User: How can a nanobody grip a surface where greasy side chains lie among charged ones, which are costly to bury without a partner? The target is a thioesterase from Phycisphaerales.

Target sequence: MNVAHHSSYAVWMEIARTDMLRRDGTSYAKLEEQGTYFVVARMSIRYRKPAKYDDDLTVRCWIDTCSGAKLDHAYEIKRGNDLIATAETTLVCVNKNGNIQPIPGGAVN

Starting nanobody: QVQLVESGGGLVQVGGSLRLSCVVSGSIRALALIGWYRQAPGKRREMVADINIFGLTNYAGSVKGRFTISRDNAKKTSYLQMNNVKPEDTGVYYCRLENPDVYWGQGTQVTVSS

Model: It has to match both chemistries. In the starting binder, CDR2 lays Ile53 and Phe54 on a hydrophobic patch, while CDR3 pairs Glu98 and Asp101 with the target's Arg23 and Arg60. CDR1 rests along the target strand from Ile63 to Thr65. Numbering is sequential along each chain and follows no antibody scheme. All structures and effects here come from comparing computed models of the interface, not from measurement.

User: How does N99T/P100S change binding?

Model: It is predicted to erode binding severely. In CDR3, Asn99 hydrogen-bonds to the backbone of the target's Ile63, and Pro100 rests against the target's Trp62. The mutant cannot be placed reliably. Either the lost amide or a more flexible loop could be responsible.

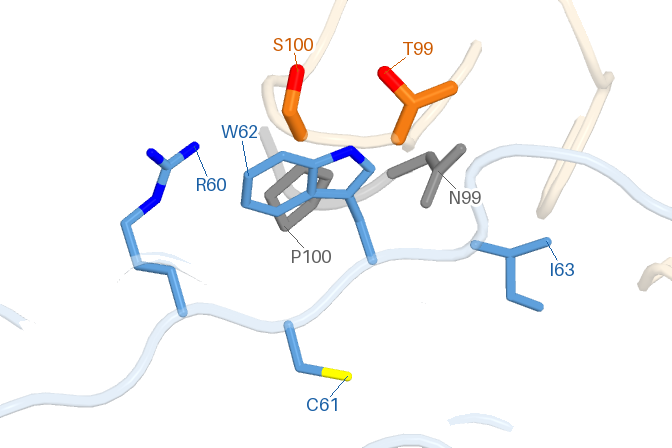
N99T/P100S beside target Arg60, Cys61, Trp62 and Ile63, with old side chains gray, new ones orange and target residues blue. Each close-up shows one of several predicted models, with close polar atoms joined by dashes; the text goes by what most predictions agree on, which may be fewer bonds.

User: What does N99S alone do to recognition of the target?

Model: Predicted recognition suffers badly. Even with the binder's Pro100 intact, no convincing complex forms. Serine can hydrogen-bond, but is probably too short to reach the target backbone as asparagine does.

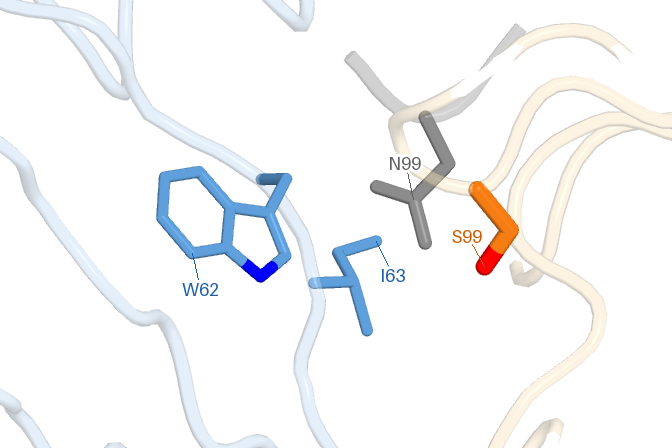
N99S with target Trp62 and Ile63.

User: Does E98D/D101W reduce the binder's hold?

Model: No, the modelled hold is about the same. In CDR3, Asp98 keeps the salt bridge to target Arg23, while Trp101 trades a salt bridge for packing against target Arg60. The backbone of binder Pro100 gains a hydrogen bond to that arginine, and some packing elsewhere is lost. Gains may offset losses, and the starting design stays.

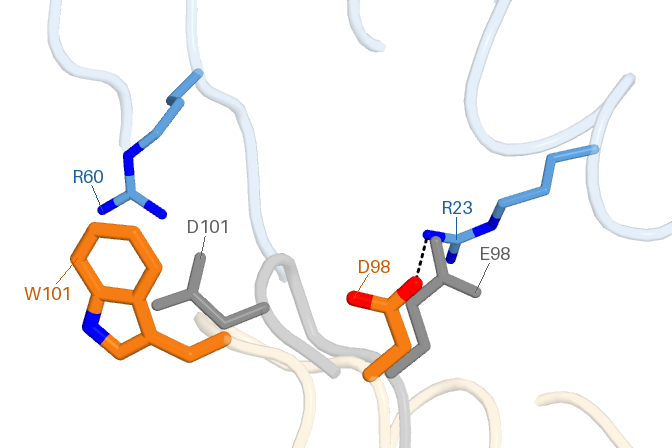
E98D/D101W with target Arg23 and Arg60.

User: Is the N99W mutant a stronger or weaker binder than the best design so far?

Model: Much weaker, by prediction. It finds no dependable position on the target. A bulky indole probably cannot fit where the small amide meets the backbone of target Ile63.

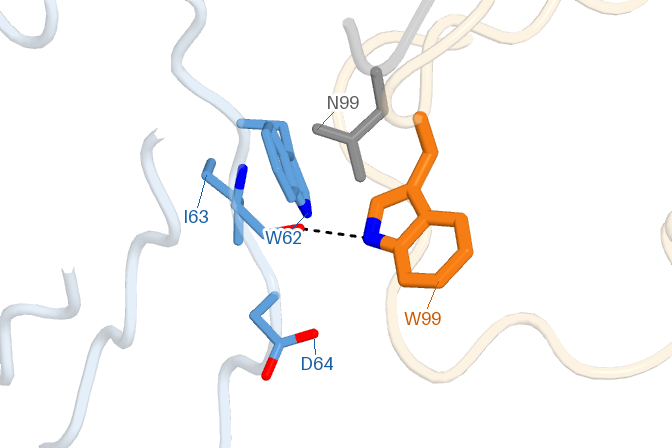
N99W with target Trp62, Ile63 and Asp64.

User: Would E98N/N99Y bind more weakly or more strongly?

Model: More weakly, the prediction says. The replacements remove both the charge that pairs with target Arg23 and the amide that bonds to target Ile63. The binding geometry becomes uncertain, and their contributions cannot be separated.

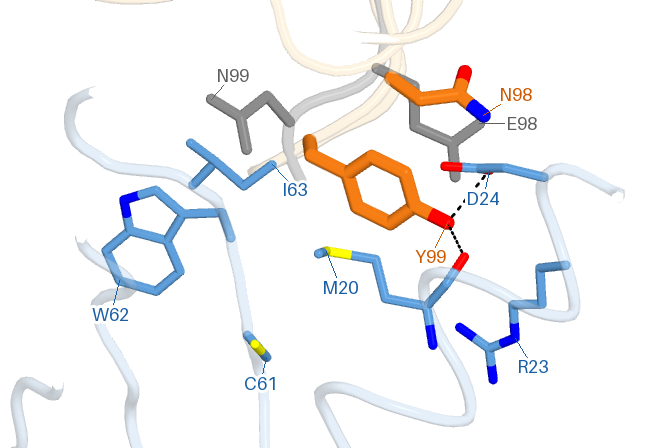
E98N/N99Y with target Met20, Arg23, Asp24 and Cys61 to Ile63.

User: Does L56T/D101Y improve binding?

Model: No, it makes predicted binding worse. Leu56 in CDR2 leans on target Thr26, whereas the smaller threonine only grazes that loop. Binder Tyr101 packs against target Arg60 and hydrogen-bonds to it, but the salt bridge is gone, and binder Ala30 loses touch with target Ile63. Any of these losses could contribute.

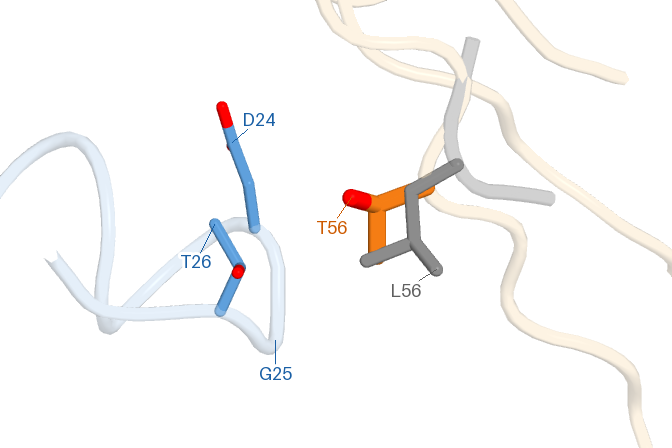
L56T with target Asp24, Gly25 and Thr26.

User: Briefly, what does R29A do to binding?

Model: It boosts predicted binding, and this mutant becomes the best design so far. Arg29 in CDR1 forms a salt bridge with target Asp64 and touches target Thr65, while alanine simply sits against Asp64. The contacts alone do not explain the gain. Perhaps ordering and desolvating the long arginine costs more than its salt bridge repays.

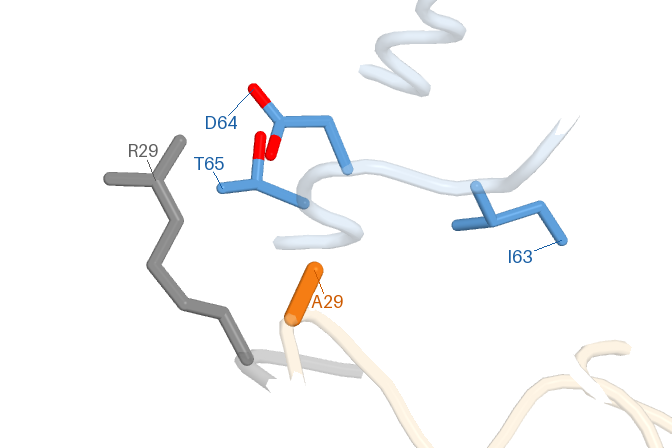
R29A with target Ile63, Asp64 and Thr65.

User: With R29A carried forward, how does A30D/L33V affect recognition?

Model: Recognition is expected to suffer greatly. In CDR1, Ala30 touches target Ile63, and Leu33 just brushes target Asp24. The mutant has no reliable placement. A carboxylate beside the target's greasy Ile63 and acidic Asp64 looks unfavorable, though the valine may also matter.

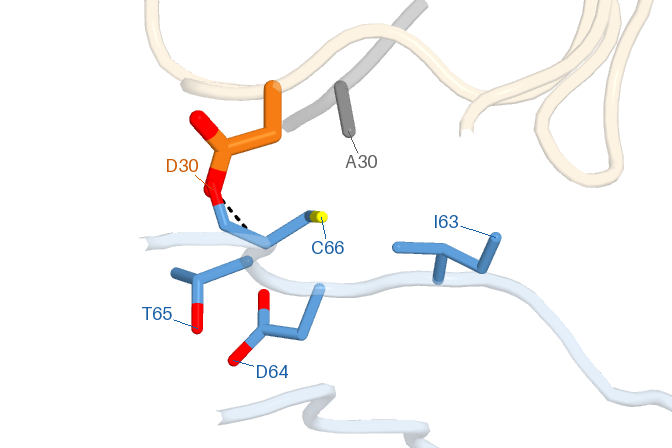
A30D with target Ile63 to Cys66.

User: Does L33T/N52S loosen the hold on the target?

Model: Yes, the predicted hold is sharply reduced. In the best design so far, Asn52 of CDR2 hydrogen-bonds to target Asp24, with binder Leu33 close by. Shrinking both leaves no trustworthy complex, possibly because that aspartate is left poorly partnered.

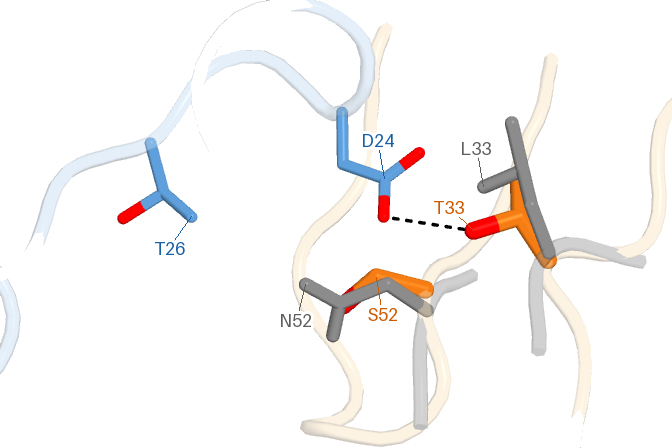
L33T/N52S with target Asp24 and Thr26.

User: Is A29S/A32L stronger or weaker than the best design so far?

Model: Neither, it is predicted to be about on par and is not kept. It docks differently, however. The two CDR1 alanines touch target Asp64 and Ile63, whereas Ser29 hydrogen-bonds to the backbone of target Ala41 and Met43, and Leu32 settles among target Val39, Ala41, Val92 and Ile100. The tie therefore says little about whether these replacements suit the original site.

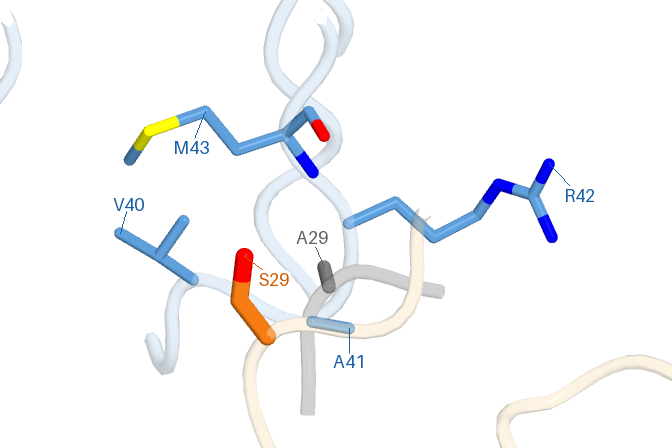
A29S with target Val40 to Met43, the old binder laid onto the new pose.

User: Would N52S by itself bind more weakly or more strongly?

Model: More weakly, according to the model. Binder Ser52 still touches target Asp24 but no longer hydrogen-bonds to it, and binder Asn58 loses its bond to the same residue's backbone. Asparagine's extra reach seems to support a small polar network.

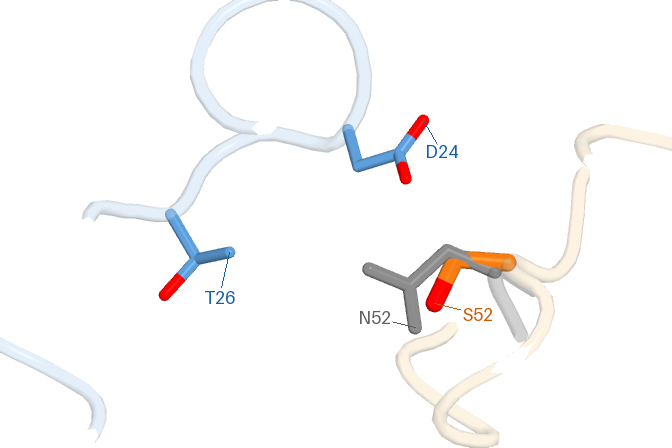
N52S with target Asp24 and Thr26.

User: Does F54M/D101E improve binding?

Model: Yes, predicted binding improves, and both replacements join R29A in the best design so far. In CDR2, Met54 keeps phenylalanine's contacts with target Leu31, Phe38 and Ile103 but gives up Leu21 and Leu71. In CDR3, Glu101 preserves the salt bridge to target Arg60, and Pro100 gains contact with target Cys61. Binder Asn73 loses a hydrogen bond to the backbone of target Gly106. Flexible methionine may fit more comfortably, or the longer acid may reach its partner more easily, but neither can be credited alone.

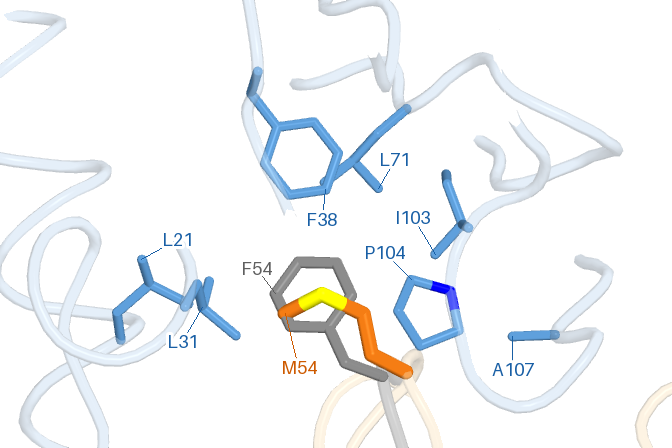
F54M among target residues including Leu21, Leu31, Phe38, Leu71 and Ile103.

User: How does N52D/I53F change binding from there?

Model: It erodes predicted binding heavily, and no credible docking emerges. Binder Asp52 would put a negative charge against target Asp24, where asparagine makes a hydrogen bond. Phenylalanine may also crowd the spot where binder Ile53 fits against target Ile63 and Cys66.

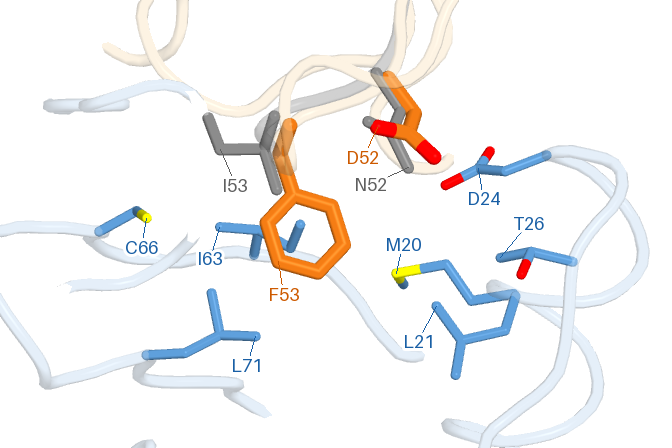
N52D/I53F near target Asp24, Thr26, Ile63 and Cys66, the mutant laid onto the earlier design's pose.

User: What is the effect of L33F/I53L on recognition?

Model: Modelled recognition falls steeply. In the best design so far, Leu33 lies against target Arg23, and Ile53 against target Ile63 and Cys66. Both replacements are hydrophobic, yet the mutant's placement is uncertain, which suggests that shape matters at one or both positions.

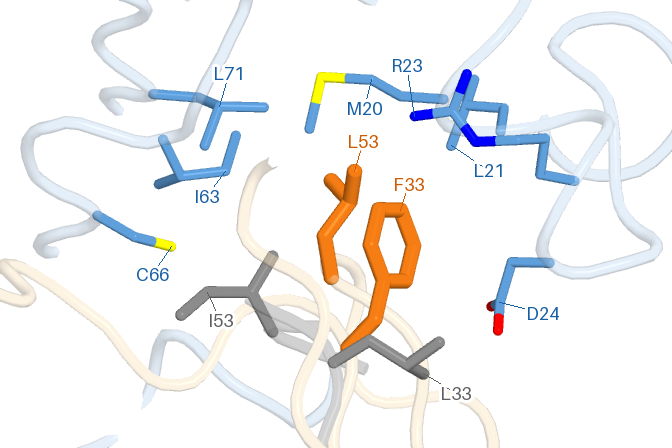
L33F/I53L near target Arg23, Asp24, Ile63 and Cys66.

User: Does N99L reduce the hold?

Model: Yes, the computed hold is far weaker. Binder Asn99 touches target Trp62 and bonds to the backbone of target Ile63. With leucine, the binder shifts and this residue meets target Ala41 instead. Leucine is close to asparagine in size, but its side chain cannot hydrogen-bond, so filling the space is apparently not enough.

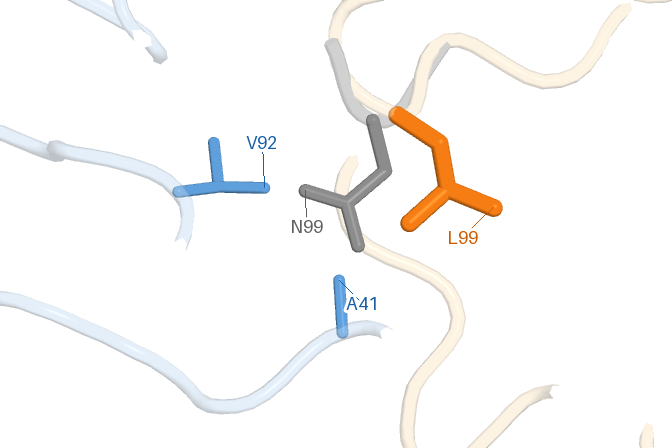
N99L with target Ala41 and Val92, the old binder laid onto the new pose.

User: Is I53F/M54Y a stronger or weaker binder?

Model: Far weaker in the prediction, with no well-defined binding mode. Two aromatic rings may overfill the patch that binder Ile53 and Met54 cover, from target Ile63 and Cys66 across to Leu31, Phe38 and Ile103. Earlier designs accommodate phenylalanine at position 54, so the ring at 53 or tyrosine's hydroxyl is a likelier problem.

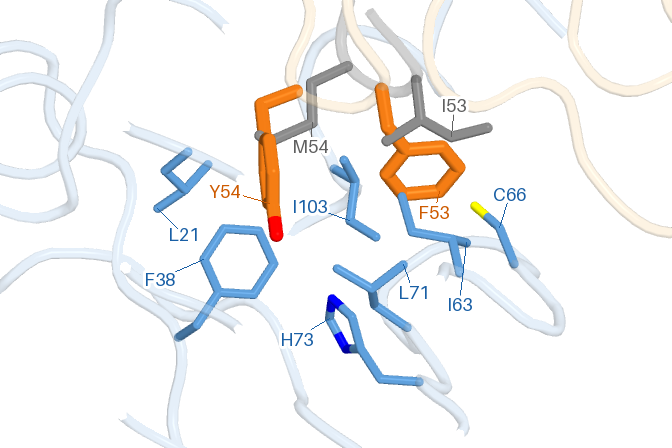
I53F/M54Y among target residues including Phe38, Ile63, Cys66, Leu71 and Ile103.

User: Would E98D/N99Q bind more weakly or more strongly?

Model: Much more weakly, as modelled, and it cannot be docked with confidence. Binder Asp98 keeps the charge that faces target Arg23 and is tolerated in E98D/D101W, so suspicion leans toward Gln99. Its extra methylene may misalign the amide with the backbone of target Ile63, although this pair does not isolate that effect.

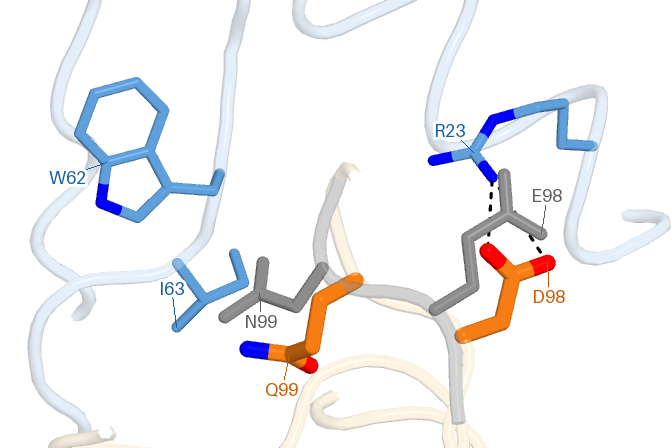
E98D/N99Q with target Arg23, Trp62 and Ile63.

User: Does L33H/E98D improve binding?

Model: No, predicted binding is much worse. Binder His33 hydrogen-bonds to target Asp24 in place of leucine's contact with target Arg23. Binder Asp98 keeps the salt bridge to Arg23 but loses the packing and backbone hydrogen bond. In CDR2, Ile53 gains target Leu21 and Asp24 while leaving Cys66, Asn52 loses its bond to Asp24, and Leu56 leaves target Thr26. The new contacts seem a poor trade for the old network.

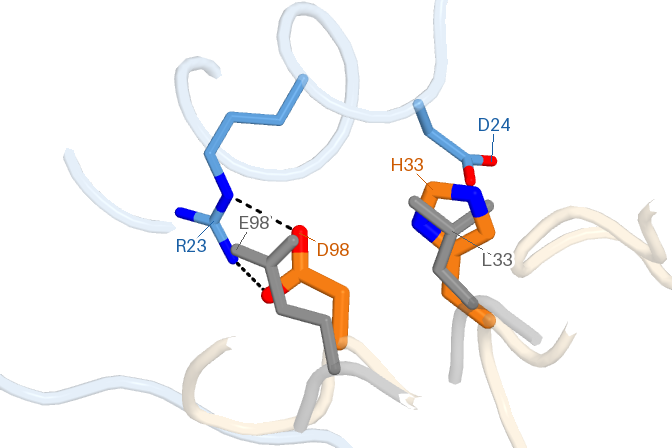
L33H/E98D with target Arg23 and Asp24.

User: Which design is best overall?

Model: The R29A/F54M/D101E mutant, which has a confidently modelled interface and is predicted to bind far better than the starting nanobody.

Final sequence: QVQLVESGGGLVQVGGSLRLSCVVSGSIAALALIGWYRQAPGKRREMVADINIMGLTNYAGSVKGRFTISRDNAKKTSYLQMNNVKPEDTGVYYCRLENPEVYWGQGTQVTVSS

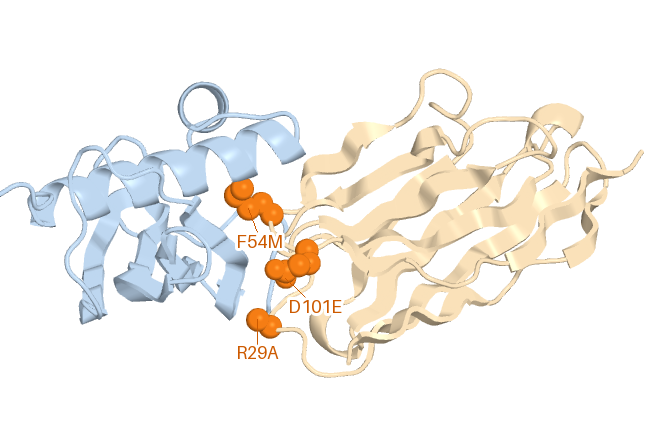
The whole final complex, with the target pale blue, the binder pale orange and the R29A/F54M/D101E side chains as orange spheres.

User: What does this target want from a binder?

Model: The predictions favor two precisely placed amides on the binder: Asn99 against the backbone of target Ile63, and Asn52 against target Asp24. Every mutant that alters either fares worse, including the single replacements. They also favor acids at binder positions 98 and 101, facing target Arg23 and Arg60, although the tie with E98D/D101W suggests some latitude there.

For packing, the favored binder has Ile53 and Met54 on the hydrophobic patch, supported by Ala30, Leu33, Leu56 and Pro100, though the evidence for these comes only from paired replacements. At binder position 29, a small alanine is preferred to arginine despite the lost salt bridge.

The predictions argue against changing either asparagine and, more tentatively, against adding aromatic bulk at binder positions 33 and 53 or placing new acids beside the target's Asp24 and Asp64.